Designing a minibinder against a calcineurin-like phosphoesterase

A tryptophan at the end of a helix is the landmark of this site, with hydrophobic, acidic and basic side chains spread across the surface nearby. The target is a calcineurin-like phosphoesterase domain-containing protein from Alphaproteobacteria, and the binder is a 93-residue minibinder. All structures here are modelled, so every effect on binding is a prediction rather than a measurement.

Target sequence: MTLPPVTLISAPRATAQPIDLGGESFLADPSGALIWPRRDTVLVADLHFEKGSAFARKGQLLPPYDSLETLIRLEDLVATWGPRRILCLGDSFHDRDGPARLDPLDRQRLARLVAAHDWIWITGNHDHGAAASLGGTVMDELLEAGVALRHEAAAAAADERLEISGHFHPKAILRVRGRRLSRRCFAGGRAPCGRDRLVLPAFGAYAGGLNALDPAVTRLFAGGFDVWATGDRAVHRLPSSRLDPDQSHVGGHRPSSGRAVQGAAVPGITSDADEA

Starting binder: MKKTPGEDIEEYLRRVEANKKERLKKTIGMQSTSIAEEIEHILKKLKKVAKNPPKGNKKAEEVLKIELAFIIRELELLKYYIKELEKKIEKLQ

Folding the sequences together gives this model.
């Protein structure tokens, strides 16, 4: 930004943090996406489309996230990095009927985004390949160049050098001058079997997650590991020994800079394009 | 001069930056269209409510409350879209 007195335009280099694991080089984006330069690929985990609309339909207060915010985050991610390929590491929808429940406008926007890329949906625990109706390719997992791409970390790994997965939604709990901060994070290091592992944070505008020091996460590593905690404009690498094991408030909302749409549309009120 | 993992990433980042303005312009165009679509959607809902207003019984009043809550939520979403477009326009300047 040069003409009005505004903040400088951020460059991708200034906001992303390198991750080197399994002989591969990646960039951790503040959005929670993983950038794989060598494959011209962006990876996201746990999109959870339409979850907010399902709660509102039951008369509950709207959660701080919804499908539209997740779409905007994906569009911004694509504008930032310009990838040829997008990999979604599972749980893109809440259940098998999730794509049909999307607001028709959001479904159309997502389908256009899918059609514009080499798009792969890794199957998750809940969606069972339902995303195929939106286009793209559905796979149970992908093995590429010694890197295994799965929804959930597998206990018995083949001769792969690196596993990348989601599912656990890790969050880093930090204490800074007595204040407790909770940030979505990547978790990465050596697995007990000797390969490297990287677990992605949830990408969707969705509340909830596990402390990165929860046993469900720590058991994936042979000992200490690193986290890449997402901030508003940056990613911070920290050893797991610097994290707070405090389990209170591990769930919750993205920071305000991550814009949660608190007043998302109330599902179940059908829009008629033509009343006349 | 030996390459390190950081040097390979620097080459990638330079290529990404080379086309960034064009990608931002395309994204602004798409998101501007999305805002126009949501405005039309909201206008149709408002016209429907205005055409068939509730007559003051408890059931009709509850339906109106739900419809207004939906409209309010959609307007908050449009506010969010507009702020995001303002940020992208600033990045182009």
């Amino acid at each position: 930004m040069t003409l009005p007195p505004v903040t400088l335009i951020s460059a991708p280099r200034a906001t992303a943090q390198p991750i080197d694991l399994g002989g591969e080089s990646f960039l951790a984006d503040p959005s929670g996406a993983l950038i794989w330069p060598r494959r011209d690929t962006v990876l996201v985990a746990d999109l959870h489309f339409e979850k907010g609309s399902a709660f509102a339909r039951k008369g509950q207060l709207l959660p701080p996230y919804d499908s539209l915010e997740t779409l905007i985050r994906l569009e911004d991610l694509v504008a930032t990095w310009g990838p040829r390929r997008i990999l979604c590491l599972g749980d893109s929808f809440h259940d098998r009927d999730g794509p049909a429940r999307l607001d028709p406008l959001d479904r159309q926007r997502l389908a256009r985004l899918v059609a514009a890329h080499d798009w792969i949906w890794i199957t998750g625990n809940h969606d069972h390949g339902a995303a195929a109706s939106l286009g793209g390719t559905v796979m149970d997992e992908l093995l590429e160049a010694g890197v295994a791409l799965r929804h959930e970390a597998a206990a018995a790994a083949a001769d792969e050098r690196l596993e990348i997965s989601g599912h656990f939604h890790p969050k880093a709990i930090l204490r800074v001058r007595g204040r407790r901060l909770s940030r979505r994070c990547f978790a990465g290091g050596r697995a007990p079997c000797g390969r490297d592992r990287l677990v992605l944070p949830a990408f969707g505008a969705y509340a909830g997650g596990l402390n990165a020091l929860d046993p469900a996460v720590t058991r994936l590593f042979a000992g200490g590991f690193d986290v890449w905690a997402t901030g508003d404009r940056a990613v911070h690498r920290l050893p797991s020994s610097r994290l707070d094991p405090d389990q209170s408030h591990v769930g919750g909302h993205r920071p305000s800079s991550g814009r949660a749409v608190q007043g998302a549309a109330v599902p179940g009120i059908t829009s008629d394009a033509d009343e006349a | 001069m030996k390459k390190t993992p950081g040097e390979d990433i620097e080459e990638y980042l330079r290529r990404v930056e080379a086309n960034k303005k064009e990608r931002l312009k395309k994204t602004i165009g798409m998101q501007s269209t999305s805002i126009a679509e949501e405005i039309e959607h909201i206008l149709k809902k408002l016209k429907k409510v205005a055409k068939n207003p509730p007559k003051g019984n408890k059931k009709a009043e509850e339906v109106l409350k739900i419809e207004l809550a939906f409209i309010i939520r959609e307007l908050e979403l449009l506010k969010y879209y507009i702020k995001e477009l303002e940020k992208k326009i600033e990045k182009l300047q």

Initially, the binder's first helix runs from target Trp81, the landmark, past Ala79 to Arg109. Its second helix meets target Leu68, Ile72 and Asp76. Each variant is made from the best design so far and compared with it. All substitutions are in the binder.

1. Glu67→Phe, Tyr81→Ala and Gln93→Phe give a poorer predicted binder. Binder Tyr81 rests against target Leu68 and Ile72, which alanine cannot reach. The binder shifts, and its Lys88 loses a salt bridge to target Asp76. Neither new phenylalanine finds a lasting contact, so the missing tyrosine is the likeliest cause.

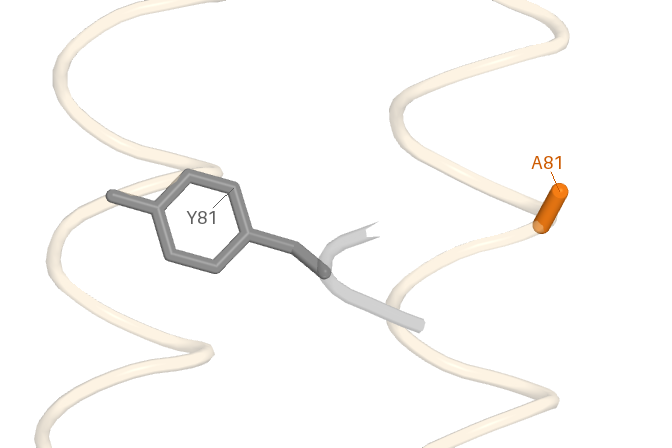
Tyr81→Ala, with the old binder laid onto the new pose and no target residue near enough to draw; in close-ups, old side chains are gray, new ones orange and target residues blue. Each close-up shows one of several predicted models, with close polar atoms joined by dashes; the text counts only contacts that most of the models share.

2. With Tyr12→Leu and Tyr80→Asp, the predicted effect is strongly negative. The binder cannot be placed reliably, so its new contacts are unknown. Tyr12 normally lies against target Ile35, Pro37 and Trp81, while Tyr80 only grazes target Glu69. Losing an aromatic ring at the first site or bringing two acids together at the second could each be costly.

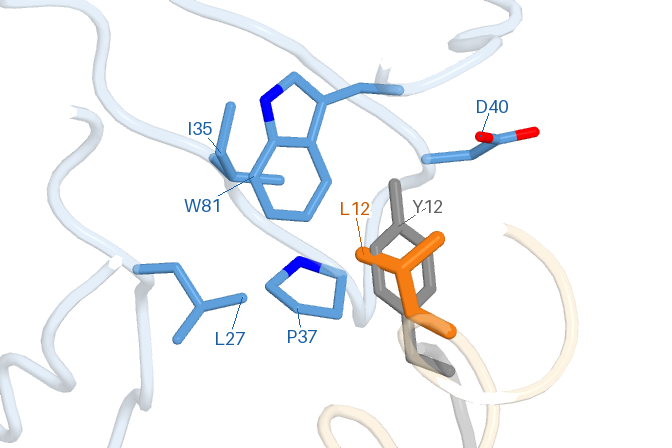
Tyr12→Leu with target Leu27, Ile35, Pro37, Asp40 and Trp81.

3. Arg23→Asn and Ser34→Asn make the modelled interface deteriorate. Arg23 hydrogen-bonds to the backbone of target Ala79 and Thr80, whereas the shorter asparagine merely brushes that region. Position 34 switches its hydrogen bond from target Arg109 to Arg112. The pose moves, and the new contacts apparently fail to repay those lost.

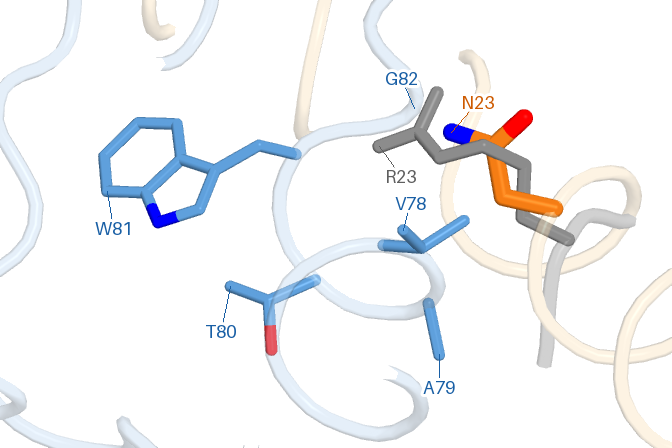
Arg23→Asn with target Val78, Ala79, Thr80, Trp81 and Gly82.

4. Arg23→Asn, Thr27→Val and Arg73→His yield a better predicted binder, and all three are carried forward. Asn23 retains only packing against target Ala79. Valine, replacing threonine's hydroxyl with a methyl, extends its contacts from Ala79 to target Glu75 and Val78. Position 73, previously free, now meets target Leu62, Pro63 and Tyr65 and hydrogen-bonds to the Pro63 backbone. In the shifted pose, binder Met30 also reaches target Arg112 and Leu113. Broader packing plausibly outweighs the lost hydrogen bonds, though no single substitution can take the credit.

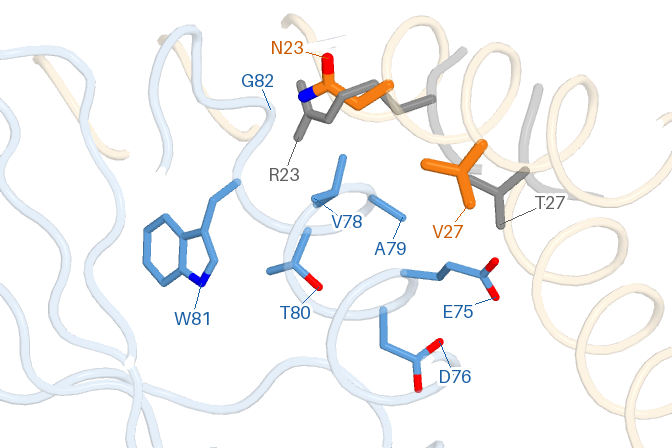
Arg23→Asn and Thr27→Val with target Glu75, Val78, Ala79 and Trp81 among the residues drawn.

5. Adding Ser34→Asn and Lys45→Leu improves the modelled interface, and both are kept. Ser34 by now hydrogen-bonds to target Arg112; the larger asparagine preserves that bond and also lies against target Arg109. Binder Glu74 gains contact with target Leu105, as does binder Tyr80 with target Tyr65. Position 45 stays clear of the target, so any contribution is probably indirect. Asn34 also appears in variant 3, which suggests that context matters.

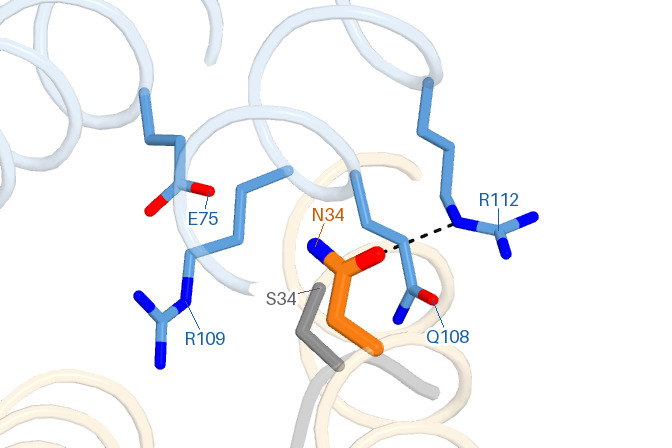
Ser34→Asn with target Glu75, Gln108, Arg109 and Arg112.

6. The combination Asp8→Glu, Ile9→Phe and Tyr12→Lys is a much poorer predicted binder. Glu8 gains a salt bridge to target Arg38, and Phe9 adds target Phe26 to its neighbours. Lys12, however, gives up the tyrosine's contacts with target Leu27, Ile35 and Trp81 and sits beside the like-charged Arg38. The added contacts seem unable to compensate for uncovering this hydrophobic patch.

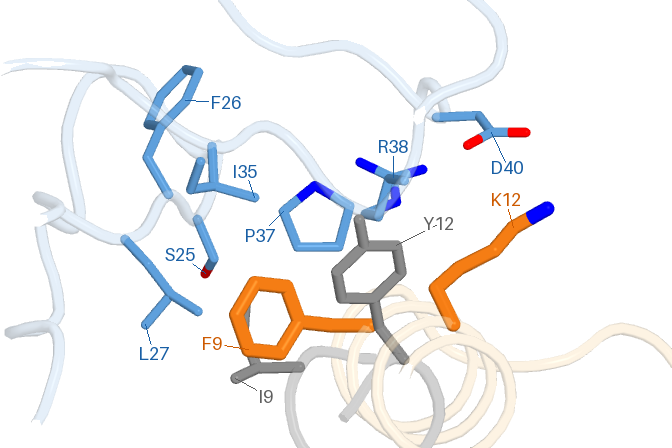
Ile9→Phe and Tyr12→Lys with target residues including Phe26, Leu27, Ile35, Pro37 and Arg38.

7. Glu74→Phe, Tyr80→Arg and Lys88→Thr leave predicted binding about unchanged, and are not kept. Phe74 removes an acid from beside target Asp103 and meets target Pro104. Tyr80 covers target Tyr65, Leu68 and Ile72 and hydrogen-bonds to Glu69, but arginine keeps only Leu68. Thr88 loses the salt bridge to target Asp76. Relieved repulsion and new contacts from binder His41 and His73 may offset these losses.

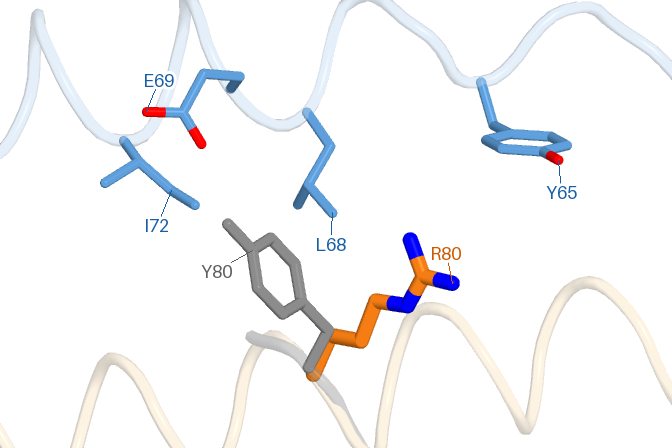
Tyr80→Arg with target Tyr65, Leu68, Glu69 and Ile72.

8. Under Leu77→Phe and Lys88→Tyr, the modelled interface deteriorates sharply. Leu77 touches both target Tyr65 and Leu68; phenylalanine touches only Tyr65. Tyr88 replaces the salt bridge to target Asp76 with hydrogen bonds, while binder Val27 and Gln31 lose their packing against target Glu75. The bulky rings may keep the helices from seating closely.

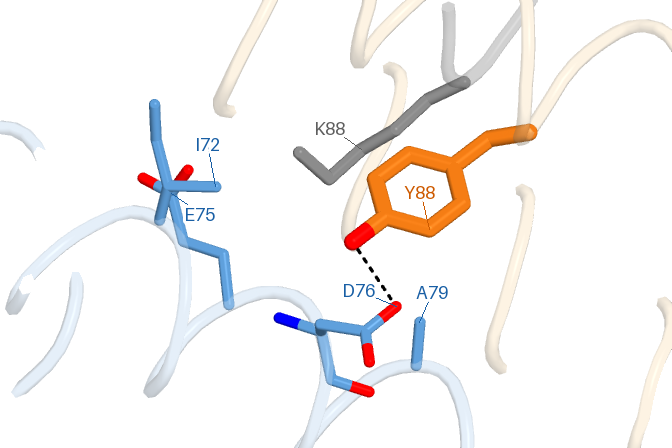
Lys88→Tyr with target Ile72, Glu75, Asp76 and Ala79.

9. For Glu74→Tyr with Tyr80→Arg, the predicted effect is negative. Tyr74 meets target Tyr65 instead of Leu105, and Arg80 trades all the ring's packing for a salt bridge to target Glu69. The binder moves, drawing its Tyr12 and Leu13 off target Leu27, so the cost may lie partly far from the substitutions.

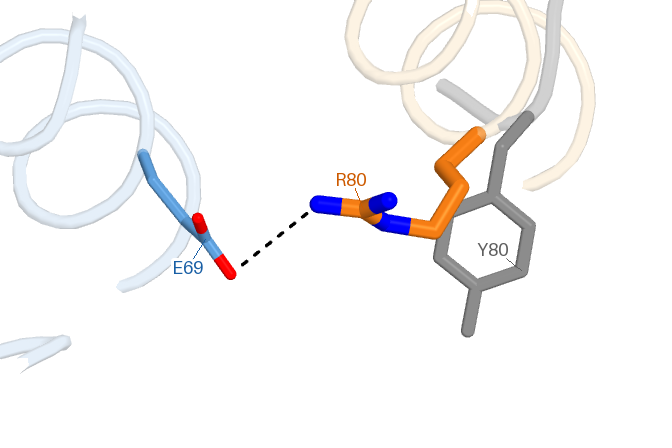
Tyr80→Arg with target Glu69, the old binder laid onto the new pose.

10. Ser32→Ala with Tyr80→Arg has an essentially neutral predicted effect and is not adopted. Position 32 makes no stable contact in either form. Arg80 pairs with target Glu69 and still leans on Ile72. A long side chain with a complementary charge can apparently stand in for the tyrosine.

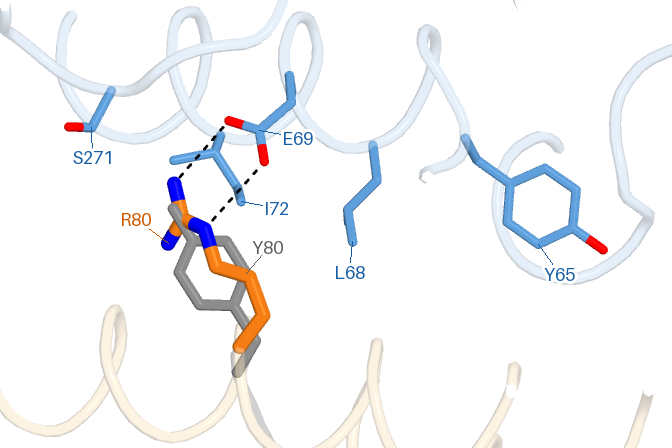
Tyr80→Arg with target Tyr65, Leu68, Glu69, Ile72 and Ser271.

11. Tyr12→Phe, Asn34→Ser and Tyr80→Arg produce a poorer predicted binder. Arg80 behaves as in variant 10, and Ser34 keeps asparagine's contacts with target Arg109 and Arg112. Phe12 holds target Ile35, Pro37 and Trp81 but loses Leu27, as does binder Leu13. Since Tyr12 also leaves Leu27 in variant 10, the contacts explain the decline only in part.

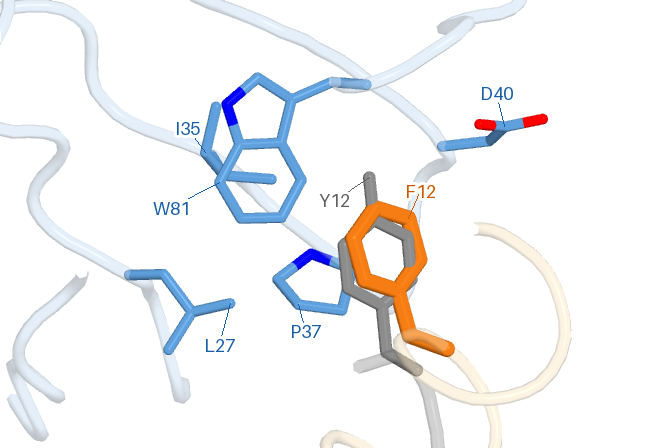
Tyr12→Phe with target Leu27, Ile35, Pro37, Asp40 and Trp81.

12. The predicted effect of Ile9→Val and Tyr80→Thr is strongly negative. Of target Ser25, Leu27 and Pro37, valine reaches only Leu27. Thr80 retains only target Leu68, and binder Tyr81 slips off target Ile72. Shortening both side chains probably loosens two separate patches at once.

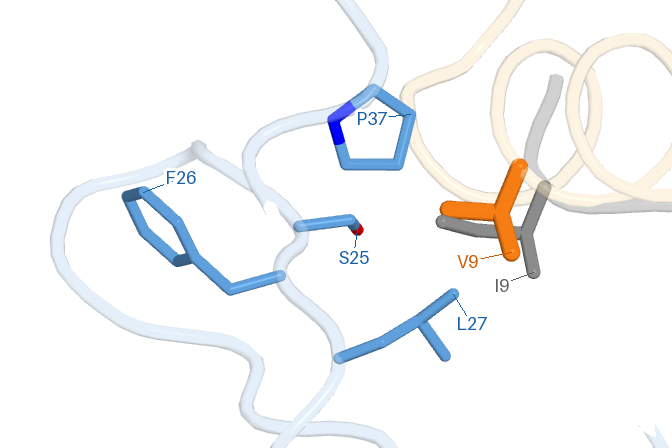
Ile9→Val with target Ser25, Phe26, Leu27 and Pro37.

13. Leu13→Thr, Leu24→Lys and Glu37→Asp make a far poorer predicted binder, with no dependable pose to inspect. Leu13 normally nestles among target Arg13, Leu27 and Trp81. Glu37 bonds to target Gln108 and Arg112, while Leu24 hardly meets the target. The smaller, polar threonine and the shorter acid are both plausible culprits.

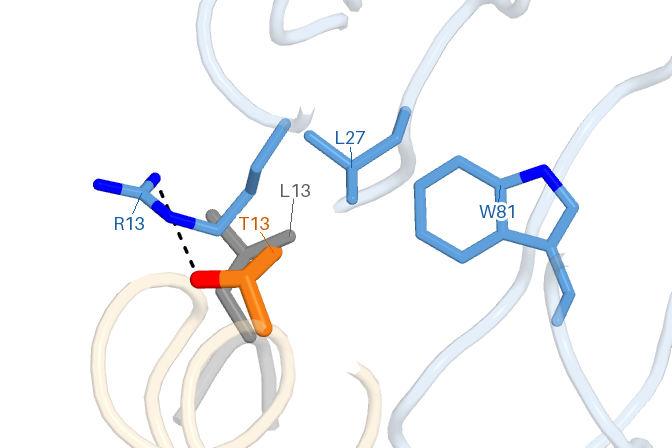
Leu13→Thr with target Arg13, Leu27 and Trp81.

14. With Asp8→Ser, Glu38→Arg and Tyr80→Ala, the modelled interface deteriorates greatly. Position 8 remains out of contact. Reversing the charge at 38 exchanges a salt bridge to target Arg109 for bridges to Asp103 and Asp106, while Ala80 loses every contact of the tyrosine. The pose shifts, and binder Val27 leaves target Val78. The extra salt bridge evidently cannot rescue this combination.

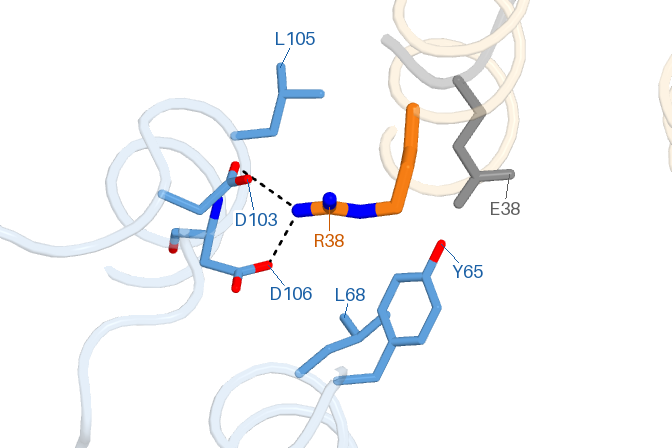
Glu38→Arg with target Tyr65, Leu68, Asp103, Leu105 and Asp106, the old binder laid onto the new pose.

15. Leu24→Val with Glu74→Phe is a much poorer predicted binder. Position 24, formerly grazing target Ala79, meets target Ile9 in an altered pose. Phe74 loses target Leu105 without finding another partner, and binder Asn34 loses its bond to target Arg112. Because variant 7 tolerates Phe74, suspicion falls on Val24 or on the pairing.

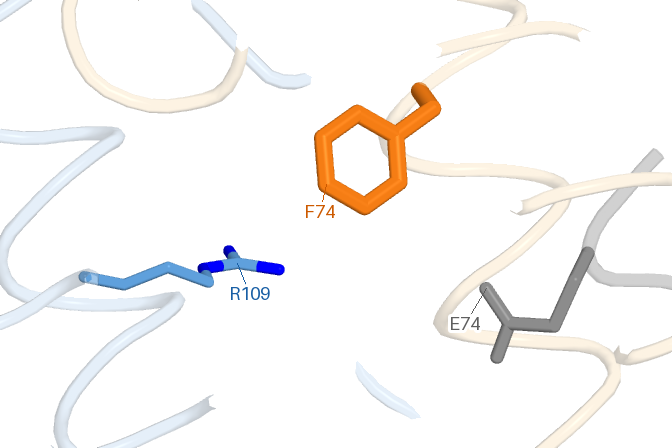
Glu74→Phe with target Arg109, the old binder laid onto the new pose.

16. Glu38→Asp and Lys88→Gln leave the modelled interface about as good as before, and are not retained. Asp38 still touches target Leu105 and forms the salt bridge to Arg109. Gln88 hydrogen-bonds to target Asp76 in place of lysine's salt bridge. Both substitutions preserve a polar partnership, which may explain the tolerance.

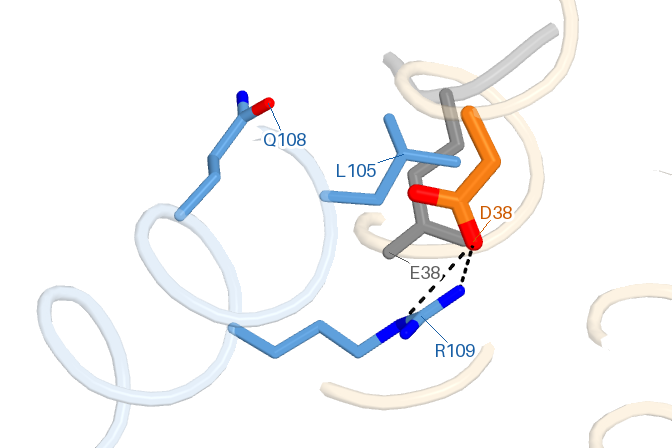
Glu38→Asp with target Leu105, Gln108 and Arg109.

The best design overall is variant 5, carrying Arg23→Asn, Thr27→Val, Ser34→Asn, Lys45→Leu and Arg73→His. It is a far better predicted binder than the starting design, and its interface is modelled with confidence.

Final binder: MKKTPGEDIEEYLRRVEANKKENLKKVIGMQSTNIAEEIEHILKLLKKVAKNPPKGNKKAEEVLKIELAFIIHELELLKYYIKELEKKIEKLQ

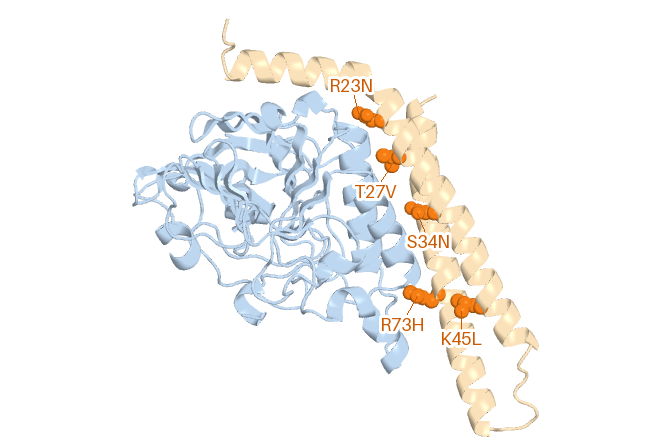
The final complex, with the target pale blue, the binder pale orange and side chains that differ from the start as orange spheres.

What does this target want? Although no substitution is tested alone, the predictions favor hydrophobic packing on two patches. Binder Ile9, Tyr12 and Leu13 cover the surface around target Leu27, Pro37 and Trp81, and binder Leu77, Tyr80 and Tyr81 cover target Tyr65, Leu68 and Ile72. Position 80 appears to need a long side chain, with arginine sometimes serving as well as tyrosine. Valine at 27, against target Val78 and Ala79, and histidine at 73, beside target Pro63, accompany a predicted gain.

Around target Arg109 and Arg112, the predictions favor asparagine at binder position 34 and acids at 37 and 38. Position 88 seems able to do without its charge. They disfavor designs that shorten binder residues 9, 13, 80 or 81, replace Tyr12, or put aromatic rings at both 77 and 88. Above all, they discourage giving up broad packing to gain a salt bridge.